# Substitutions in a minibinder against an L7Ae-family protein

The target was a ribosomal protein L7Ae/L30e/S12e/Gadd45 domain-containing protein from Eubacteriales, possibly a single domain of it. The binder was an 87-residue minibinder.

Target sequence: MDRETKLRGLMGLCVRARQATFGEDGCLKSIRGGGCAVLLLDSGASKATQDKYRGVCDNAGVQMALLPWGLLQDATGRSGVAMAVAPGGLAEQIRQNLPVEGKEEHGQQMKSENHGGGASVE

Starting binder sequence: NYLTYEEAIEVVEEAVDLYEELYPATDPFTRRQRRRFRREGRRALRRLRRYEGEEEEPTERVQEFIEEFLAFLNAFEEEYERRRRRQ

Here is the predicted structure of the unmutated complex.
């Protein structure tokens, strides 16, 4: 099963299990209040909307990810451009299946020193 | 706002189907994991149906049960992936 198909299923399951919040006010409240483990945003959202969510997510330390155009509506049946995912097992699975090359960096990872070496940890 | 029993049953069924696709039937280890997911899903469904027969209204217990079930499936999938990477 490819990553996008699995992500679509996980997002639909989030909605049915009441692990998702939609709507600008709800998403912003969730991000600021600690109820959002990851914010998913349609890449078709305007630049102003993207910048707004990026700023709020960076400020709160919440990961933001841009999804291919239309995926969020296809997976959830909702017309909004943003989905806040509550912490939990589904959020972790969603993070593992985000698009690799389109994955939005949450503004700043903390100076993750990233060792550059990529030394494997065992 | 708590899930209804019908909604909770649907979540369990969909979760098992989705997670089972992580374990295609390609080798004995993966087939064993698929059987475990299905077994746990059947147990969860039996418990939800028993709760429905004993209580007239959904409760916080149903919501907590679903959250625990989903956390269990995620932890189980993470363990499978960890073992698979060690091959």
């Amino acid at each position: 099963m490819d990553r996008e198909t699995k992500l679509r299923g996980l997002m639909g399951l989030c909605v049915r299990a009441r692990q998702a919040t939609f709507g600008e006010d709800g998403c912003l409240k969730s991000i600021r209040g600690g109820g959002c483990a990851v914010l998913l945003l349609d890449s078709g959202a305007s630049k102003a909307t993207q910048d707004k969510y990026r700023g709020v997510c960076d400020n709160a330390g919440v990961q933001m990810a841009l999804l291919p155009w239309g995926l969020l509506q296809d997976a959830t049946g909702r017309s909004g451009v943003a989905m806040a995912v509550a912490p939990g097992g589904l959020a972790e699975q969603i993070r593992q299946n985000l698009p690799v090359e389109g994955k939005e960096e949450h503004g700043q990872q903390m100076k993750s020193e990233n060792h550059g070496g990529g030394a494997s940890v065992e | 706002n708590y899930l209804t029993y019908e909604e909770a049953i649907e979540v369990v069924e969909e979760a098992v189907d989705l997670y089972e696709e992580l374990y295609p039937a390609t080798d004995p280890f993966t087939r064993r994991q698929r059987r475990r997911f299905r077994r746990e899903g059947r147990r969860a469904l039996r418990r939800l149906r028993r709760y429905e027969g004993e209580e007239e209204e959904p409760t916080e217990r149903v919501q907590e049960f679903i959250e625990e079930f989903l956390a269990f499936l995620n932890a189980f999938e993470e363990e499978y992936e960890r073992r698979r990477r060690r091959q």

The site on the target comprised an N-terminal helix, the loop residues flanking it, and another helix bearing G89, L90 and Q93. Glycines, leucines and A17 formed a nonpolar surface, with the positively charged K6, R16 and R18 nearby. The binder faced this site with its helices 1 and 3.

All structures and binding effects were computational predictions, with no experimental measurement behind them. Each round compared a variant with the template, the best design up to that point, and substitutions were carried forward only if the variant came out ahead.

## Side chains along helices 1 and 3

In round 1, L70R gave a predicted loss. Binder L70, on helix 3, had rested against target L90, and the arginine variant could not be placed reliably on the target. A charged group was probably a poor partner for this leucine surface.

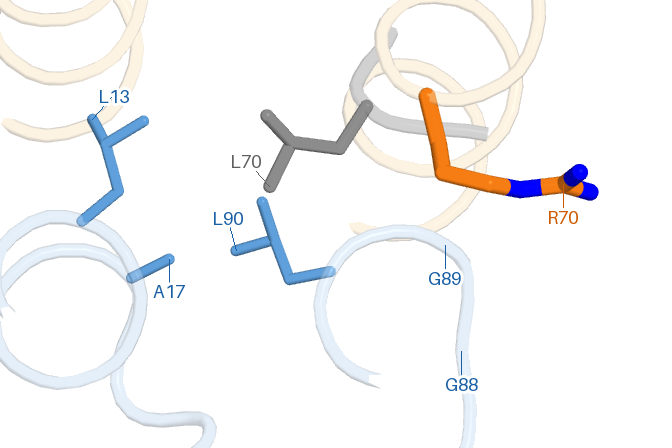
L70R is shown with the old side chain in gray, the new one in orange, and target L13, A17, G88, G89 and L90 in blue. In every panel, a dashed line is a polar contact in that particular model; only those that persist from model to model count as bonds in the text.

Round 2 combined E7P with N74H, and the pair came out behind in the prediction. Binder E7 had formed a salt bridge with target R18, while N74 had lain against target G89 and Q93. No dependable complex emerged. Proline removes the charge and tends to disturb helices, but the loss could not be assigned to either substitution alone.

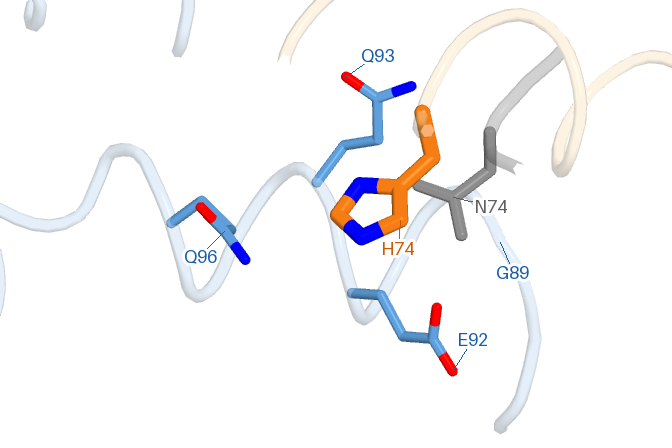
N74H is shown beside target G89, E92, Q93 and Q96.

E14I, in round 3, was predicted to diminish binding. Binder E14, on helix 1, had lain along target R16 and paired with its charge. The variant's binding mode was uncertain, but isoleucine presumably gave up the salt bridge without supplying enough in return.

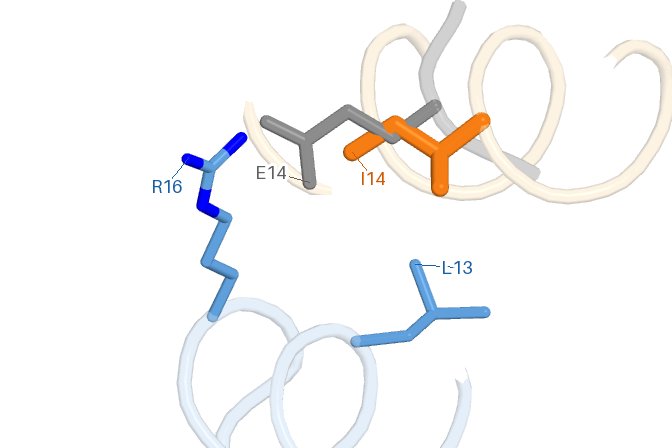
E14I is shown with target L13 and R16.

Round 4 introduced E78Y, which left predicted binding about the same. Binder E78, on helix 3, had only grazed target Q96, and the tyrosine found no lasting partner, suggesting a peripheral position. Elsewhere, binder Y23 gained a hydrogen bond to target Q93 and binder L70 met target Q19, without net benefit.

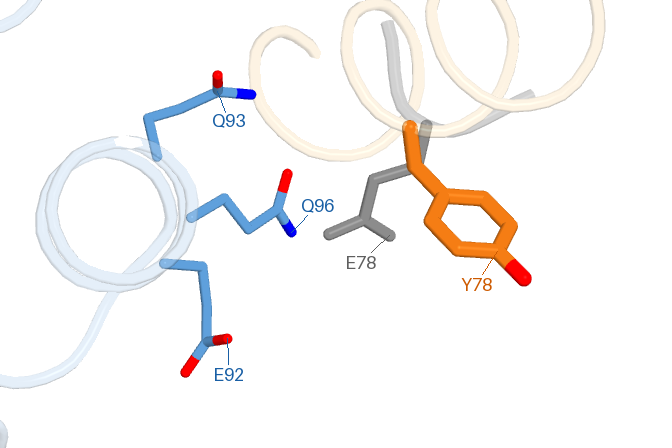
E78Y appears near target E92, Q93 and Q96.

In round 5, E14D came out level in the prediction. Aspartate kept both the packing and the salt bridge with target R16. Set beside E14I, this suggested that a shorter side chain was tolerated when it preserved those interactions. The starting design remained the template.

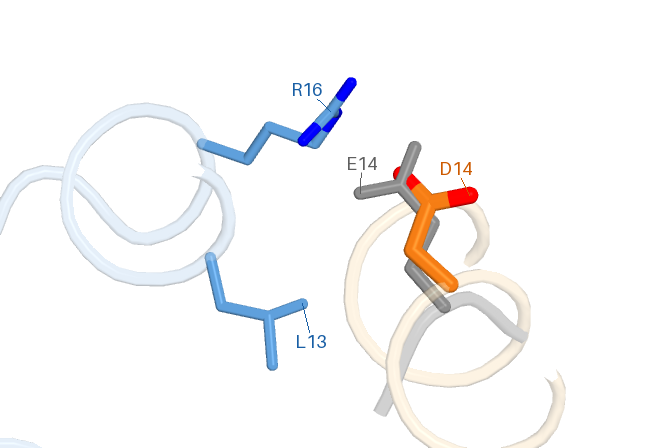
E14D is drawn alongside target L13 and R16.

## Helix 1 and the target's N-terminal segment

With L18I and E21Y together, the round 6 variant was predicted to bind more weakly. Binder L18 had covered target G9 and L10, and binder E21 had touched target M1. The variant had no well-defined position on the target. Isoleucine branches close to the backbone and may have fitted less well than leucine, but the two effects were not separated.

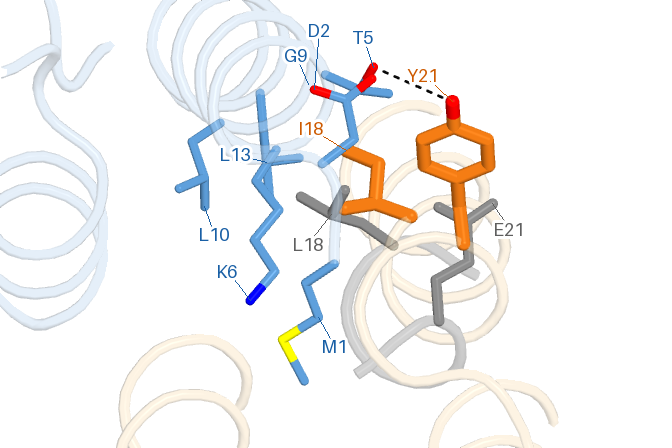
L18I and E21Y are shown with target residues including M1, T5, K6, G9 and L10.

Round 7 tested V11K and produced a large predicted loss. Binder V11 had sat against target R16 and A17, and with lysine the model found no convincing arrangement. A long, positive side chain probably crowded this spot while bringing like charge close to target R16 and R18.

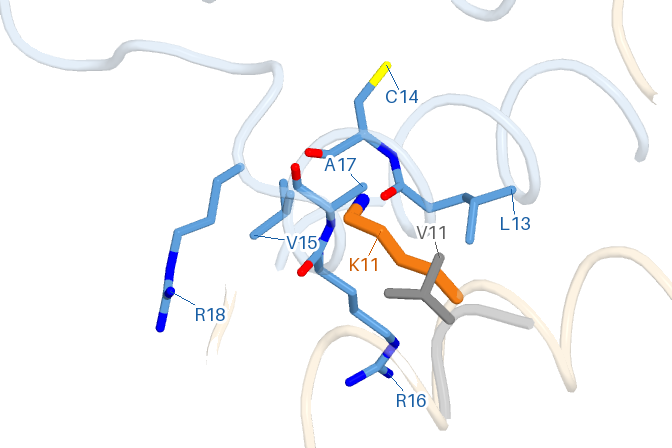
V11K is overlaid on the earlier design's pose, near target L13, R16, A17 and R18.

V11A, in round 8, made the design less likely to bind, by the model. Its placement was again unreliable. Alanine lacks the methyl branches with which valine met target R16 and A17, so the loss suggested that the position needed some nonpolar bulk.

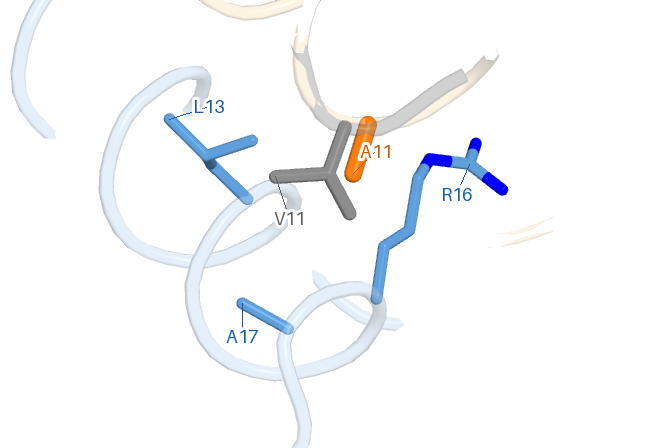
V11A is superimposed on the earlier pose, with target L13, R16 and A17.

In round 9, E7Y came out behind in the prediction. Tyrosine could not reproduce the salt bridge from binder E7 to target R18, and no trustworthy structure showed an alternative contact. Unlike round 2, this round isolated position 7, and it pointed to a useful role for the charge pair.

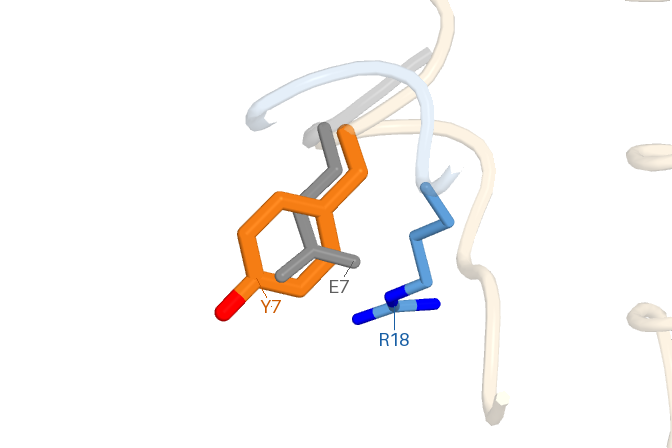
E7Y is laid onto the earlier pose beside target R18.

Round 10 introduced V11R, and the variant was predicted to bind much more weakly. The valine contact with target R16 and A17 gave way to an unresolved binding mode. Arginine thus behaved like lysine, suggesting that length and positive charge cost more here than the missing bulk of alanine.

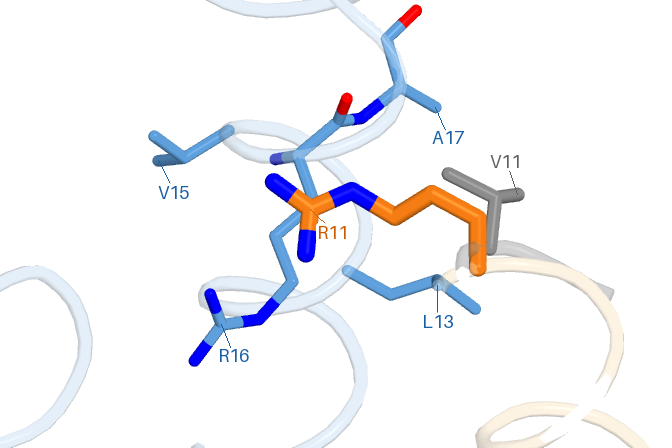
V11R is overlaid on the earlier pose, with target L13, V15, R16 and A17.

A15E, in round 11, was predicted to diminish binding sharply. Binder A15 had made only light contact with target L13, yet the variant could not be positioned with confidence. Glutamate probably forced both bulk and charge into a tight nonpolar space. A light contact therefore did not necessarily mean spare room.

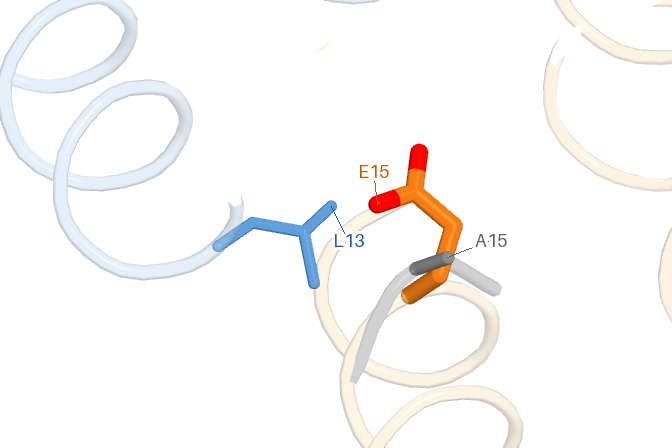
A15E is superimposed on the earlier pose next to target L13.

Round 12 tested L18N and gave a predicted loss. Leucine had lain over target G9 and L10, whereas the asparagine variant had no clear placement. Glycine leaves an open patch on a helix that a nonpolar side chain can cover, and the smaller, polar asparagine was presumably less suited to it.

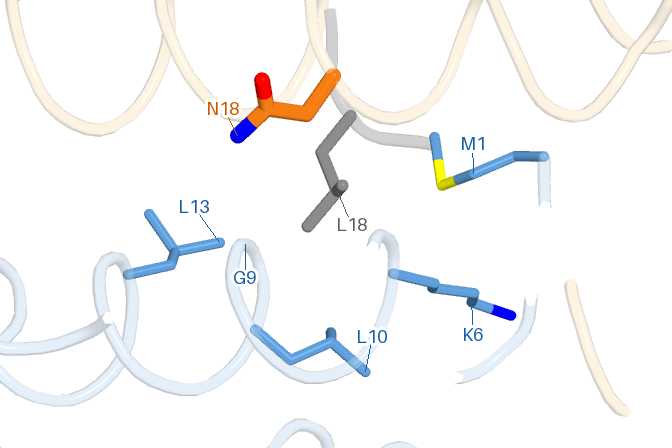
L18N is laid onto the earlier pose, near target M1, K6, G9, L10 and L13.

Round 13 tested E14Y and gave a predicted gain. The salt bridge to target R16 disappeared, but tyrosine still lay against that residue, extended over target G12 and L13, and hydrogen-bonded to the backbone of target G9. A flat ring tipped with a hydroxyl plausibly suited a helix face where glycines left the backbone accessible, something isoleucine could not offer.

Nearby, binder L22 gained contact with target T5, while binder L18 lost target L10 and binder E21 lost target M1. The E14Y variant became the template.

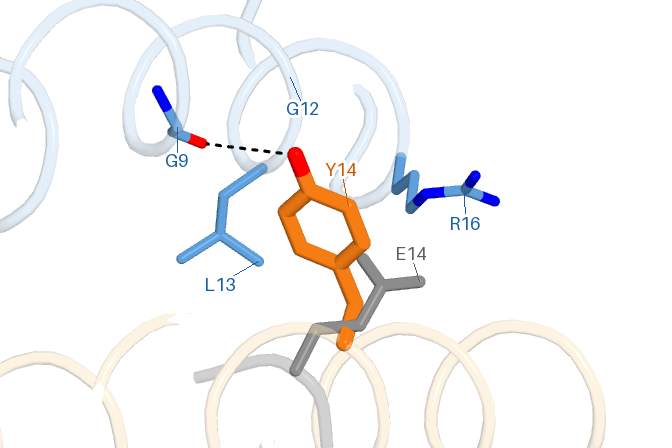
E14Y is shown with target G9, G12, L13 and R16.

## Helix 3 and the target's leucine patch

In round 14, L70F made no appreciable difference to predicted binding. Phenylalanine kept the contact with target L90 and also reached target A17. Together with L70R, this suggested that the position favored nonpolar character but gained little from extra size. The template kept L70.

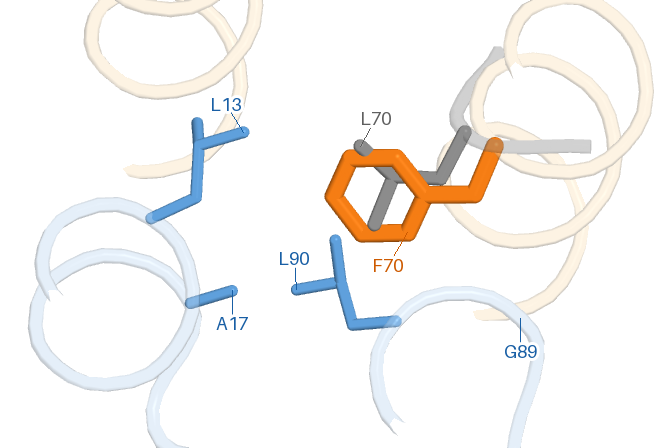
L70F appears with target L13, A17, G89 and L90.

In round 15, L73F was predicted to boost binding greatly. Binder L73 had only brushed target Q93, whereas phenylalanine settled against target L10, L13 and L90. The larger ring probably covered hydrophobic surface that leucine had not reached. A salt bridge also appeared between binder E10 and target R16. The template now carried E14Y and L73F.

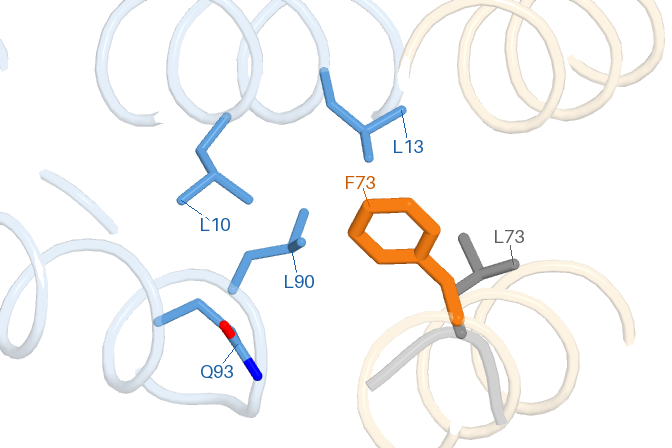
L73F is drawn among target L10, L13, L90 and Q93.

## Helix 1 from its middle to its outer edge

E21D, in round 16, left the prediction essentially unchanged. Binder E21 had made marginal contact with target T5, and the shorter aspartate made no persistent contact. Binder N74 gained a hydrogen bond to target Q93 as binder L22 lost target T5. Neither acid seemed to contribute much, and the substitution was not retained.

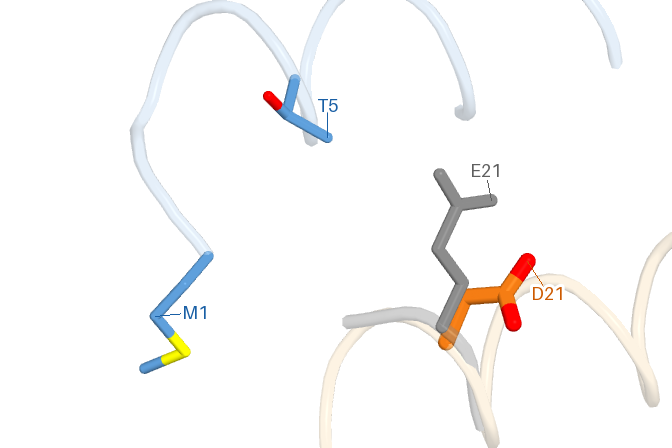
E21D is shown near target M1 and T5.

Round 17 applied the reversion Y14E, which came out far behind in the prediction. Glutamate restored the salt bridge with target R16 but gave up the contacts with target G9, G12 and L13. Binder F73 also lost target L13, and binder L22 lost target T5.

Renewed packing of binder L18 against target L10, and hydrogen bonds from binder N74 and E77 to target Q93, did not compensate. The tyrosine's fit appeared to be worth more than the charge pair, and the template kept Y14.

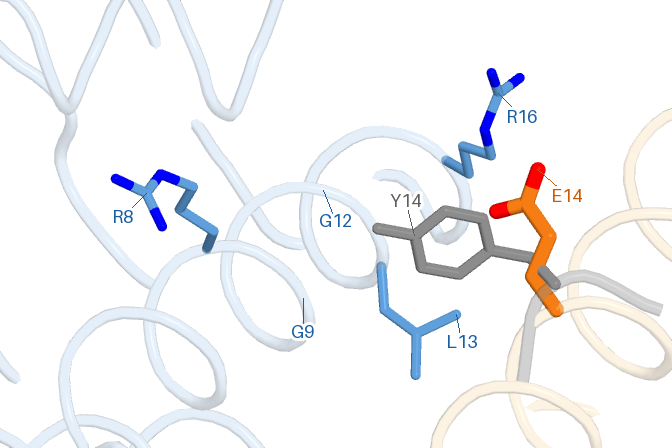
Y14E is shown with target R8, G9, G12, L13 and R16.

Round 18 combined E21Y with P58I, and the variant was predicted to bind much more tightly. Where binder E21 had only skimmed target T5, tyrosine rested against target M1 and T5. Position 58, in binder helix 3, had no stable target contact before or after. Further along that helix, I66 gained target L90 and F69 gained target L10 and L13, while L70 and F73 lost target L13.

The ring may have extended the interface, and replacing proline may have changed how helix 3 sat, but neither substitution was tested alone. E21Y had also been part of the predicted loss in round 6, with a different partner and template. Both E21Y and P58I were carried forward.

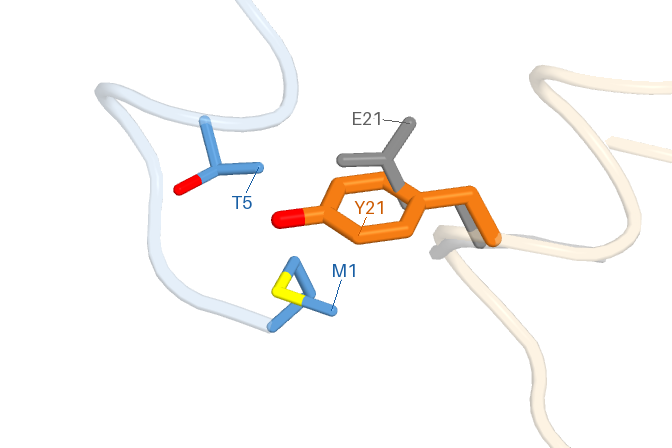
E21Y is drawn beside target M1 and T5.

## The complete interface

The best design carried E14Y, E21Y, P58I and L73F. It came out far ahead of the starting design in the prediction, and its interface was modelled with confidence.

Final binder sequence: NYLTYEEAIEVVEYAVDLYEYLYPATDPFTRRQRRRFRREGRRALRRLRRYEGEEEEITERVQEFIEEFLAFFNAFEEEYERRRRRQ

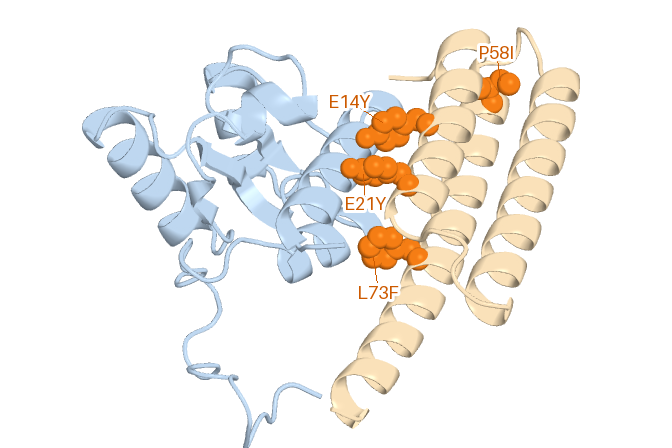
The final complex is shown with the target in pale blue, the binder in pale orange, and side chains that differ from the start as orange spheres.

The predictions favored a binder that covered the target's glycines and leucines with nonpolar and aromatic side chains. The clearest cases were tyrosine at binder position 14, which lay on the target helix and hydrogen-bonded to its backbone, and phenylalanine at 73, which finally rested against target K6, L10 and Q93. Around them, the model preferred valine at 11, a small alanine at 15, leucine at 18, and leucine or phenylalanine at 70. Binder I66 and F69 added cover over the target leucines but were never varied. Y21 and I58 were supported only as a pair.

At the rim, the predictions favored an acid at binder position 7, facing target R18. Binder E10 and E77 formed similar pairs with target R16 and K6, although their contributions were untested. The changes to avoid, by the model, were charged side chains at binder positions 11, 15 and 70, smaller or polar replacements at 11 and 18, and trading the ring at 14 for a salt bridge.